# Fitting an Antibody Fv to the Strands of a DUF503 Protein

A site built largely from β-strands poses a mixed chemical problem. Backbone groups need hydrogen-bond partners, hydrophobic side chains offer surface to bury, and acids and bases lie so close that a charge attracted to one may be repelled by its neighbor. The target here, a bacterial DUF503 domain-containing protein, presents such a site to an antibody Fv.

Target sequence: MVIGALRIELYIDGNRSLKGKRQMLRSVIQRVKSRFGNVSISEVDSQDLWQRATIGVSFVSNDAPYVNSVLDQVSGFIESMGIVQIVSRDLEIIHF

Starting Fv: VH: QVQLVQSGAEVKKPGASVKVSCKAFGYTFTSYRIHWVRQAPGQGLEWVGWIDPNSGRTNYAQKFQGRVTMTRDTSISTAYMELSRLRSDDTAVYYCAREERTRNIFDIWGQGTMVTVSS VL: DIQMTQSPSSVSASVGDRVTIACRASESISMARNWYQQRPGKAPQLLIYAAKFLHSGVPSRFSGSGSGTDFTLTINSLQPEDFATYYCQQTYSRSWTFGGGTKLEIK

All structures and outcomes come from computational prediction, and none has been confirmed by experiment. Residues are numbered sequentially along each chain, with VH and VL marking the antibody's heavy and light variable domains.

In the starting design, VH Arg33 and Arg57 form salt bridges with target Asp90 and Glu92, respectively, while CDR-H3 meets target Ser88. VL Ser30, Met31, Tyr92 and Arg94 lie along the target strand from Gln85 to Leu91. Each trial is made from and compared with the current lead, initially this design.

## Trial 1: VH R57Y and VL M31D

The variant carrying VH R57Y and VL M31D ranks lower. VH Arg57 in CDR-H2 pairs with target Glu92 and rests on Ile94, while VL Met31 in CDR-L1 covers target Gln85 and Val87. Tyrosine gives up a charge and aspartate gives up hydrophobic surface. Either could matter, but the variant has no reliable predicted pose.

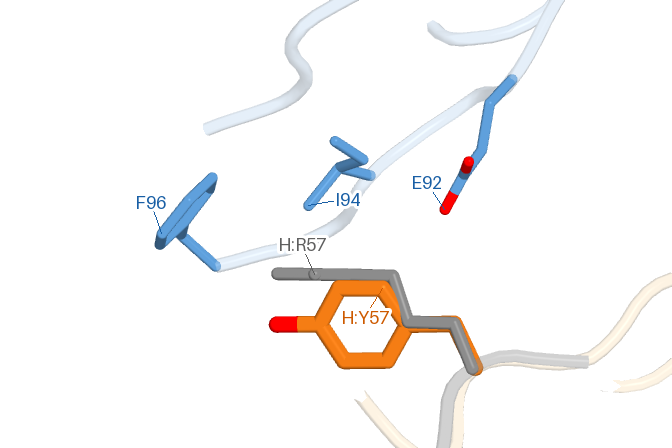
VH R57Y is laid onto the earlier pose near target Glu92, Ile94 and Phe96, with the old side chain gray, the new one orange and target residues blue. These views use one predicted model apiece and draw its polar contacts as dashes; only those that persist from model to model count as bonds in the text.

## Trial 2: VH N104F and VL S30Y

With VH N104F and VL S30Y, the Fv is expected to be a weaker binder. VH Asn104 hydrogen-bonds to target Ser88, and VL Ser30 to target Glu79 and the Ile86 backbone. Bulky rings probably cannot reproduce these short polar links, although their placement is uncertain and their effects cannot be separated.

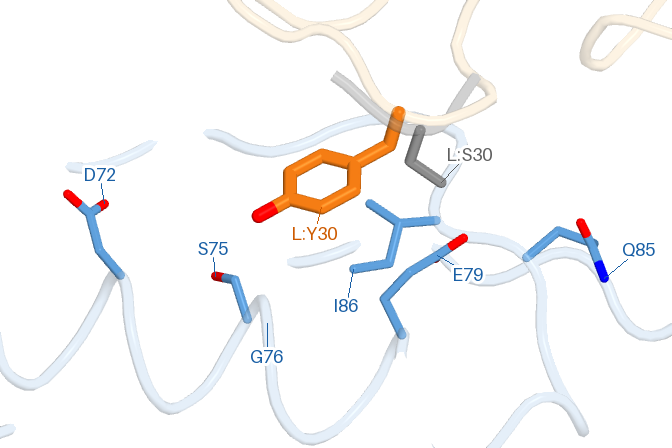
VL S30Y is shown with target Ser75, Glu79, Gln85 and Ile86.

## Trial 3: VL S30W and VL A32W

Combining VL S30W and A32W gives a design that ranks lower. Within CDR-L1, Ser30 supplies hydrogen bonds, while Ala32 only grazes target Ile86, Val87 and Ser88. Two tryptophans may disrupt those bonds or crowd the loop, but no dependable pose shows which.

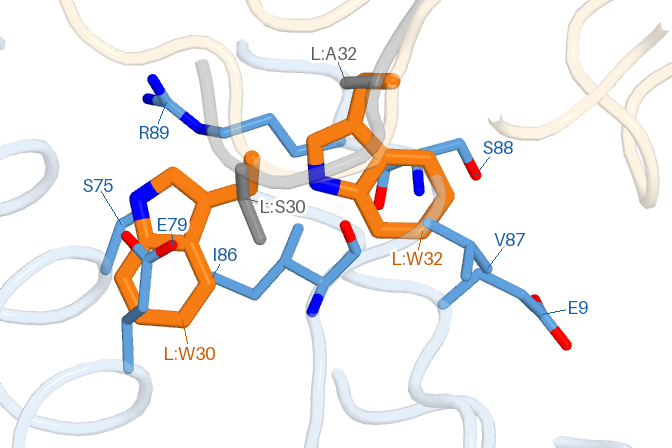
VL S30W and A32W are overlaid on the earlier pose beside target Glu79, Ile86, Val87 and Ser88.

## Trial 4: VH T102D

VH T102D ranks about level with the current lead and is not carried forward. In CDR-H3, Thr102 makes a backbone hydrogen bond to target Ser88. Aspartate instead makes one to target Arg52 and forms a salt bridge with Arg7, while VL Lys52 gains contact with target Tyr11. The new carboxylate also lies near target Glu9 and Asp45, so repulsion plausibly cancels the gains.

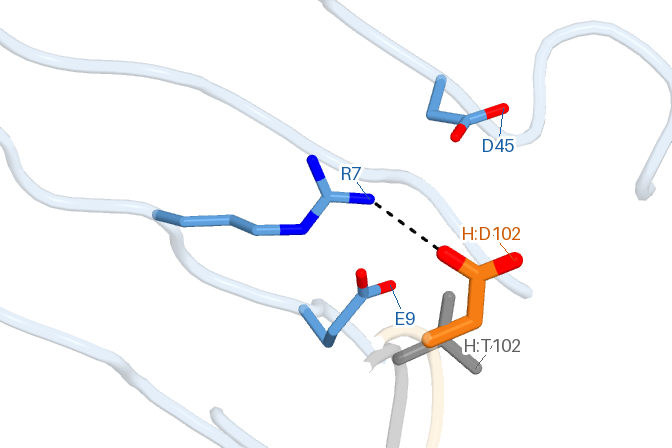
VH T102D is shown among target Arg7, Glu9 and Asp45.

## Trial 5: VH R33Y and VL R94L

A weaker binder is expected from VH R33Y with VL R94L. Tyrosine cannot keep the salt bridge from VH Arg33 in CDR-H1 to target Asp90, and leucine shortens the CDR-L3 side chain lying against target Leu91. The new arrangement is unresolved, and either change could be responsible.

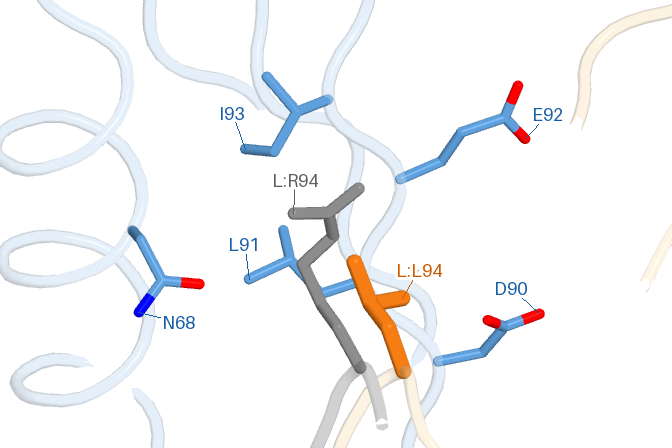
VL R94L is placed on the earlier pose near target Asn68, Leu91 and Ile93.

## Trial 6: VL Y92Q

VL Y92Q ranks lower. This CDR-L3 tyrosine lies against target Arg89 and makes a backbone hydrogen bond to it. The glutamine variant cannot be placed with confidence. Since glutamine has the same backbone groups, the likelier loss is the ring, a broad surface against which arginine can rest.

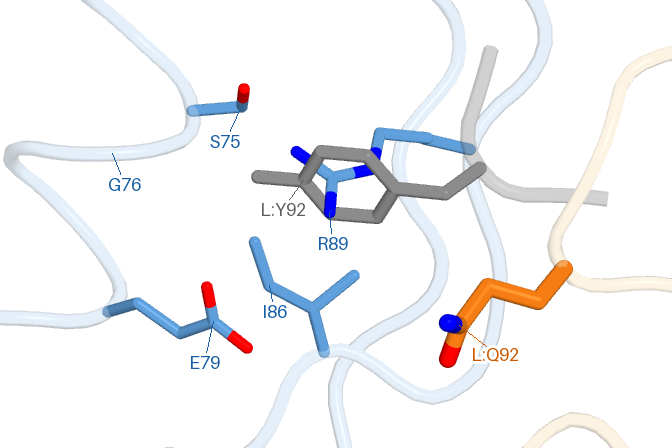
VL Y92Q appears beside target Glu79, Ile86 and Arg89.

## Trial 7: VH R33H and VH N104T

The Fv with VH R33H and N104T is expected to be a weaker binder. Histidine, shorter than arginine and mostly neutral, is a poorer partner for target Asp90. Threonine may fall short of target Ser88, which asparagine reaches. Without a trustworthy pose, both explanations remain inferences.

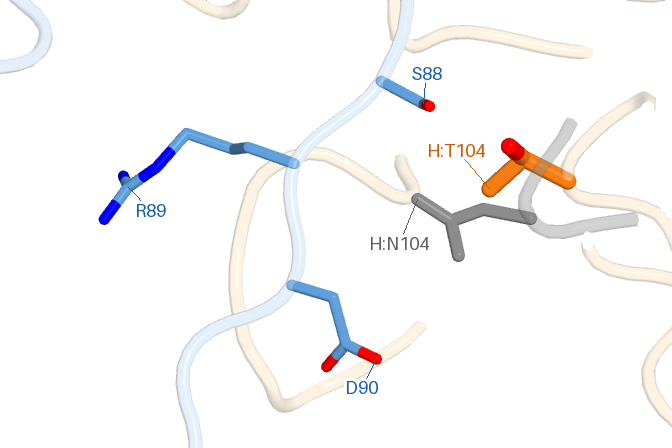
VH N104T is overlaid on the earlier pose with target Ser88, Arg89 and Asp90.

## Trial 8: VL Y92F

VL Y92F leaves the ranking essentially unchanged, so the current lead keeps tyrosine. Phenylalanine preserves both the packing and the backbone hydrogen bond with target Arg89. Set beside the glutamine result, this suggests that the ring matters and the hydroxyl adds little.

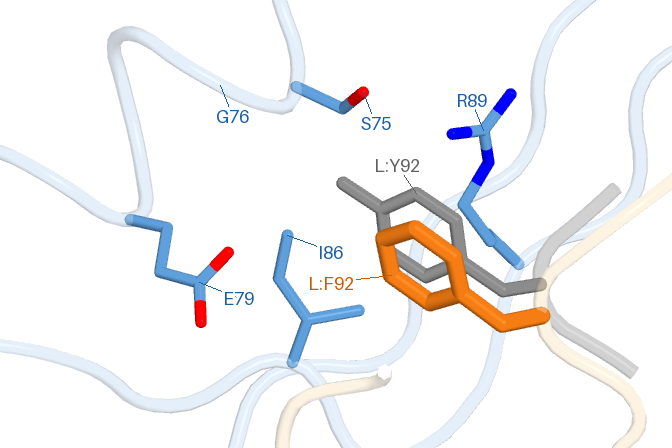
VL Y92F is shown near target Glu79, Ile86 and Arg89.

## Trial 9: VL R94I

With VL R94I alone, the design ranks lower. Arginine can use its long, flexible chain to pack against target Leu91. Isoleucine is more hydrophobic but shorter and branched near the backbone, so it may not reach the same surface. Its own contacts remain uncertain.

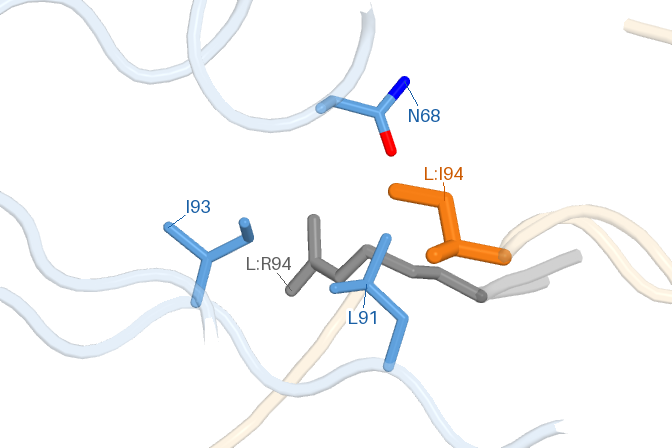
VL R94I appears with target Asn68, Leu91 and Ile93.

## Trial 10: VH T102N and VL R94F

Pairing VH T102N with VL R94F is expected to give a weaker binder. The original residues contact target Ser88 and Leu91, respectively, and no convincing pose emerges for their replacements. The isoleucine result casts suspicion on losing VL Arg94, but this pair does not isolate it.

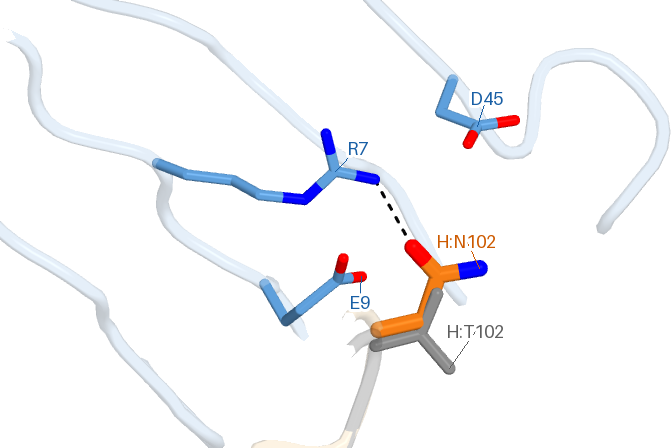
VH T102N is shown near target Arg7, Glu9 and Asp45.

## Trial 11: VH R33S

The single substitution VH R33S ranks lower. Serine has neither the reach nor the charge for a salt bridge with target Asp90, and the modelled complex becomes uncertain. Loss of that bridge would also fit the paired trials that put tyrosine or histidine here.

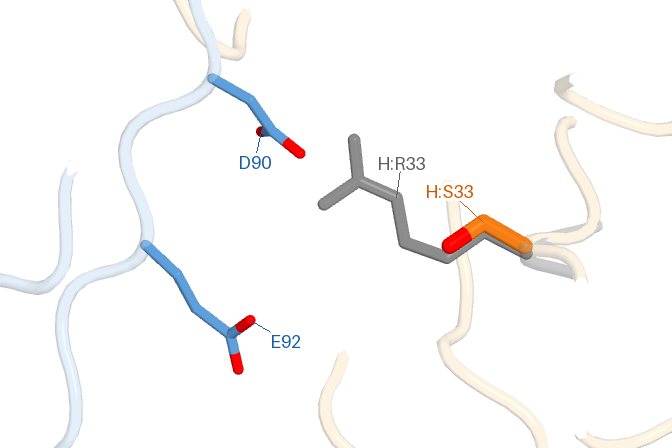
VH R33S is laid onto the earlier pose beside target Asp90 and Glu92.

## Trial 12: VL R94M

VL R94M is expected to make the Fv a weaker binder. Methionine resembles the flexible stem of the arginine that touches target Leu91, yet it yields no reliable pose. Arginine's full length or polar tip may therefore contribute something beyond hydrophobic contact.

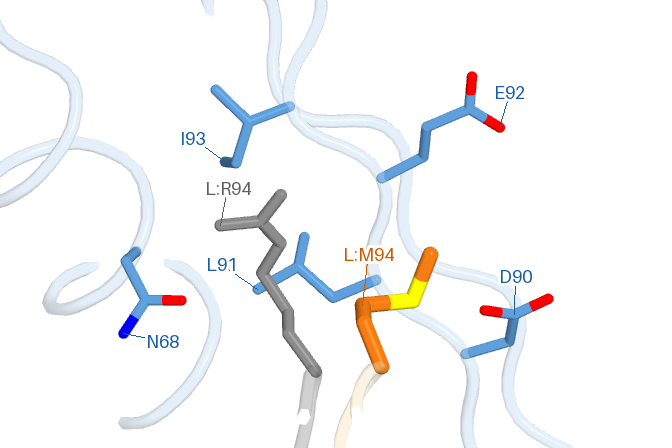
VL R94M is superimposed on the earlier pose near target Asn68, Leu91 and Ile93.

## Trial 13: VH T102K

VH T102K ranks higher and becomes the current lead. Lysine trades threonine's backbone hydrogen bond to target Ser88 for a salt bridge with Asp45, and VH Asn104 also loses its hydrogen bond to target Ser88. With target Glu9 and Asp45 both nearby, this patch seems to suit a positive charge better than the aspartate tried earlier, despite target Arg7.

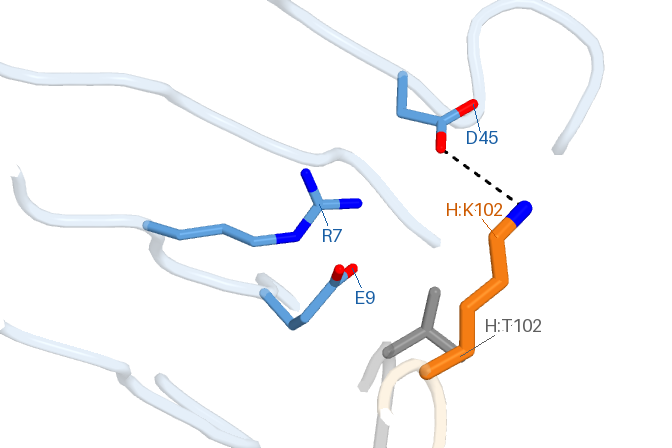
VH T102K is shown among target Arg7, Glu9 and Asp45.

## Trial 14: VL A32V

Added to the current lead, VL A32V ranks far lower and is set aside. Alanine makes only glancing contact with target Ile86, Val87 and Ser88. Valine adds just two methyl groups, yet the complex can no longer be modelled confidently. The contacts do not explain so large a drop.

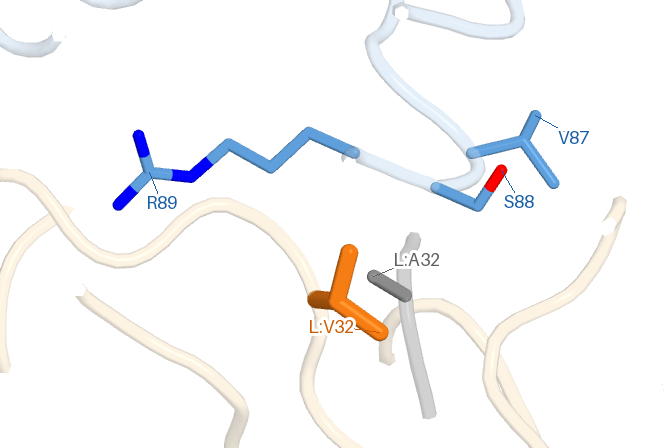
VL A32V appears beside target Val87, Ser88 and Arg89.

## Trial 15: VL R94A

The VL R94A variant is expected to be a weaker binder. In the current lead, VL Arg94 both packs against target Leu91 and hydrogen-bonds to its backbone. Alanine keeps no persistent target contact, and the return of the bond between VH Asn104 and target Ser88 apparently does not compensate. None of the replacements tried here combines arginine's reach with its hydrogen-bond donors.

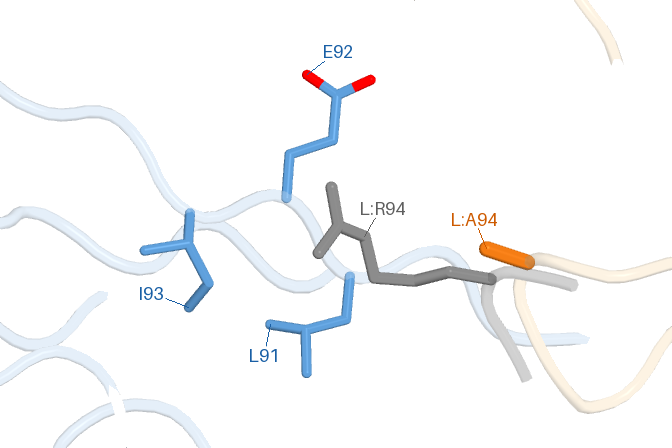
VL R94A is shown with target Leu91, Glu92 and Ile93.

## Trial 16: VH R103F and VL R33L

Together, VH R103F and VL R33L rank higher, and both join VH T102K in the current lead. Neither arginine holds a lasting target contact. VH Phe103 now lies against target Arg52 and Val87, a plausible home for a ring, which can cover both a guanidinium group and an aliphatic side chain. VL Leu33 still has no stable contact but could shape CDR-L1, so neither substitution earns sole credit.

Elsewhere, VH Arg57 gains packing with target Ile94. VL Ser28 takes over the hydrogen bond to target Glu79 from VL Ser30, which now rests against that residue. VH Lys102 loses its bridge to target Asp45, and VH Asn104 its packing with target Ser88.

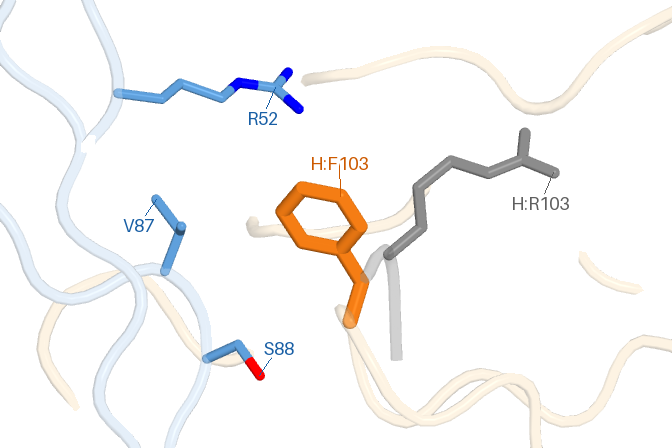
VH R103F is shown beside target Arg52, Val87 and Ser88.

## Trial 17: VL A32V

In this background, the VL A32V variant is expected to be a far stronger binder and becomes the current lead. Where alanine only brushes target Ile86 and Val87, valine packs against both and against Ser88, apparently filling a small gap. VH Asn104 gains a hydrogen bond to target Asp90. VL Ser30, Lys52 and Tyr92 lose packing with target Glu79, Tyr11 and Ile86, respectively.

The same substitution ranks far lower in trial 14, and the two backgrounds differ only by VH R103F and VL R33L. One or both may position the loops so that valine fits.

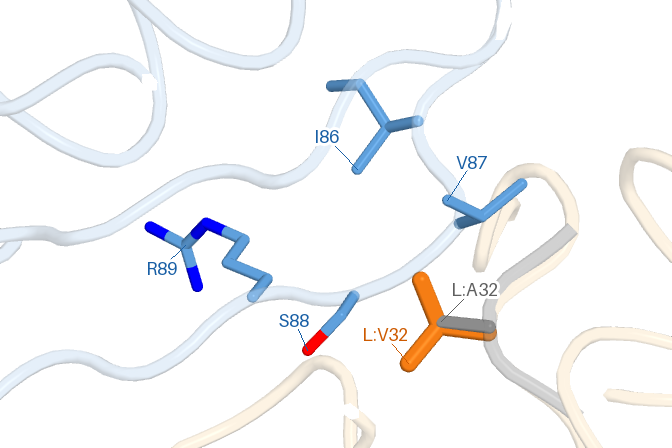
VL A32V appears with target Ile86, Val87, Ser88 and Arg89.

## The design with VH T102K, VH R103F, VL A32V and VL R33L

The best design overall comes from trial 17. It ranks far higher than the start, and its interface is predicted with confidence.

Final Fv: VH: QVQLVQSGAEVKKPGASVKVSCKAFGYTFTSYRIHWVRQAPGQGLEWVGWIDPNSGRTNYAQKFQGRVTMTRDTSISTAYMELSRLRSDDTAVYYCAREERKFNIFDIWGQGTMVTVSS VL: DIQMTQSPSSVSASVGDRVTIACRASESISMVLNWYQQRPGKAPQLLIYAAKFLHSGVPSRFSGSGSGTDFTLTINSLQPEDFATYYCQQTYSRSWTFGGGTKLEIK

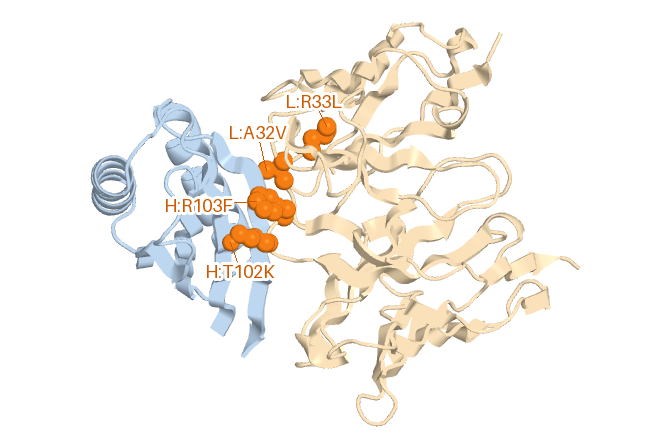
The final complex shows the target in pale blue and the Fv in pale orange, with side chains that differ from the start as orange spheres.

## What this target wants from a binder

The predictions favor long, positive side chains facing the target's acids. In the final model, VH Arg33 and Arg101 pair with target Asp90 and Glu92, and VH Arg57 with target Glu92. VH Lys102 now bridges to target Glu9 and hydrogen-bonds to Ser46 and, through the backbone, Ser88, suggesting that the acidic neighborhood matters more than one fixed partner.

Around target Ile86 and Val87, they favor fitted hydrophobic cover from VL Met31, VL Val32 and VH Phe103, with valine helping only in the design that also carries VH Phe103 and VL Leu33. Further along, they favor an aromatic ring at VL 92 against target Arg89, and arginine at VL 94 against target Leu91 and Ile93. The small polar residues VL Ser30 and VH Asn104 add hydrogen bonds to the strand.

The predictions disfavor removing VH Arg33 or replacing VL Arg94 with a nonpolar residue. Paired trials also caution, less directly, against large rings at VL 30, VL 32 and VH 104, tyrosine at VH 57 and an acid at VL 31. Each preference depends on its surroundings, so a substitution can merit another test once nearby residues change.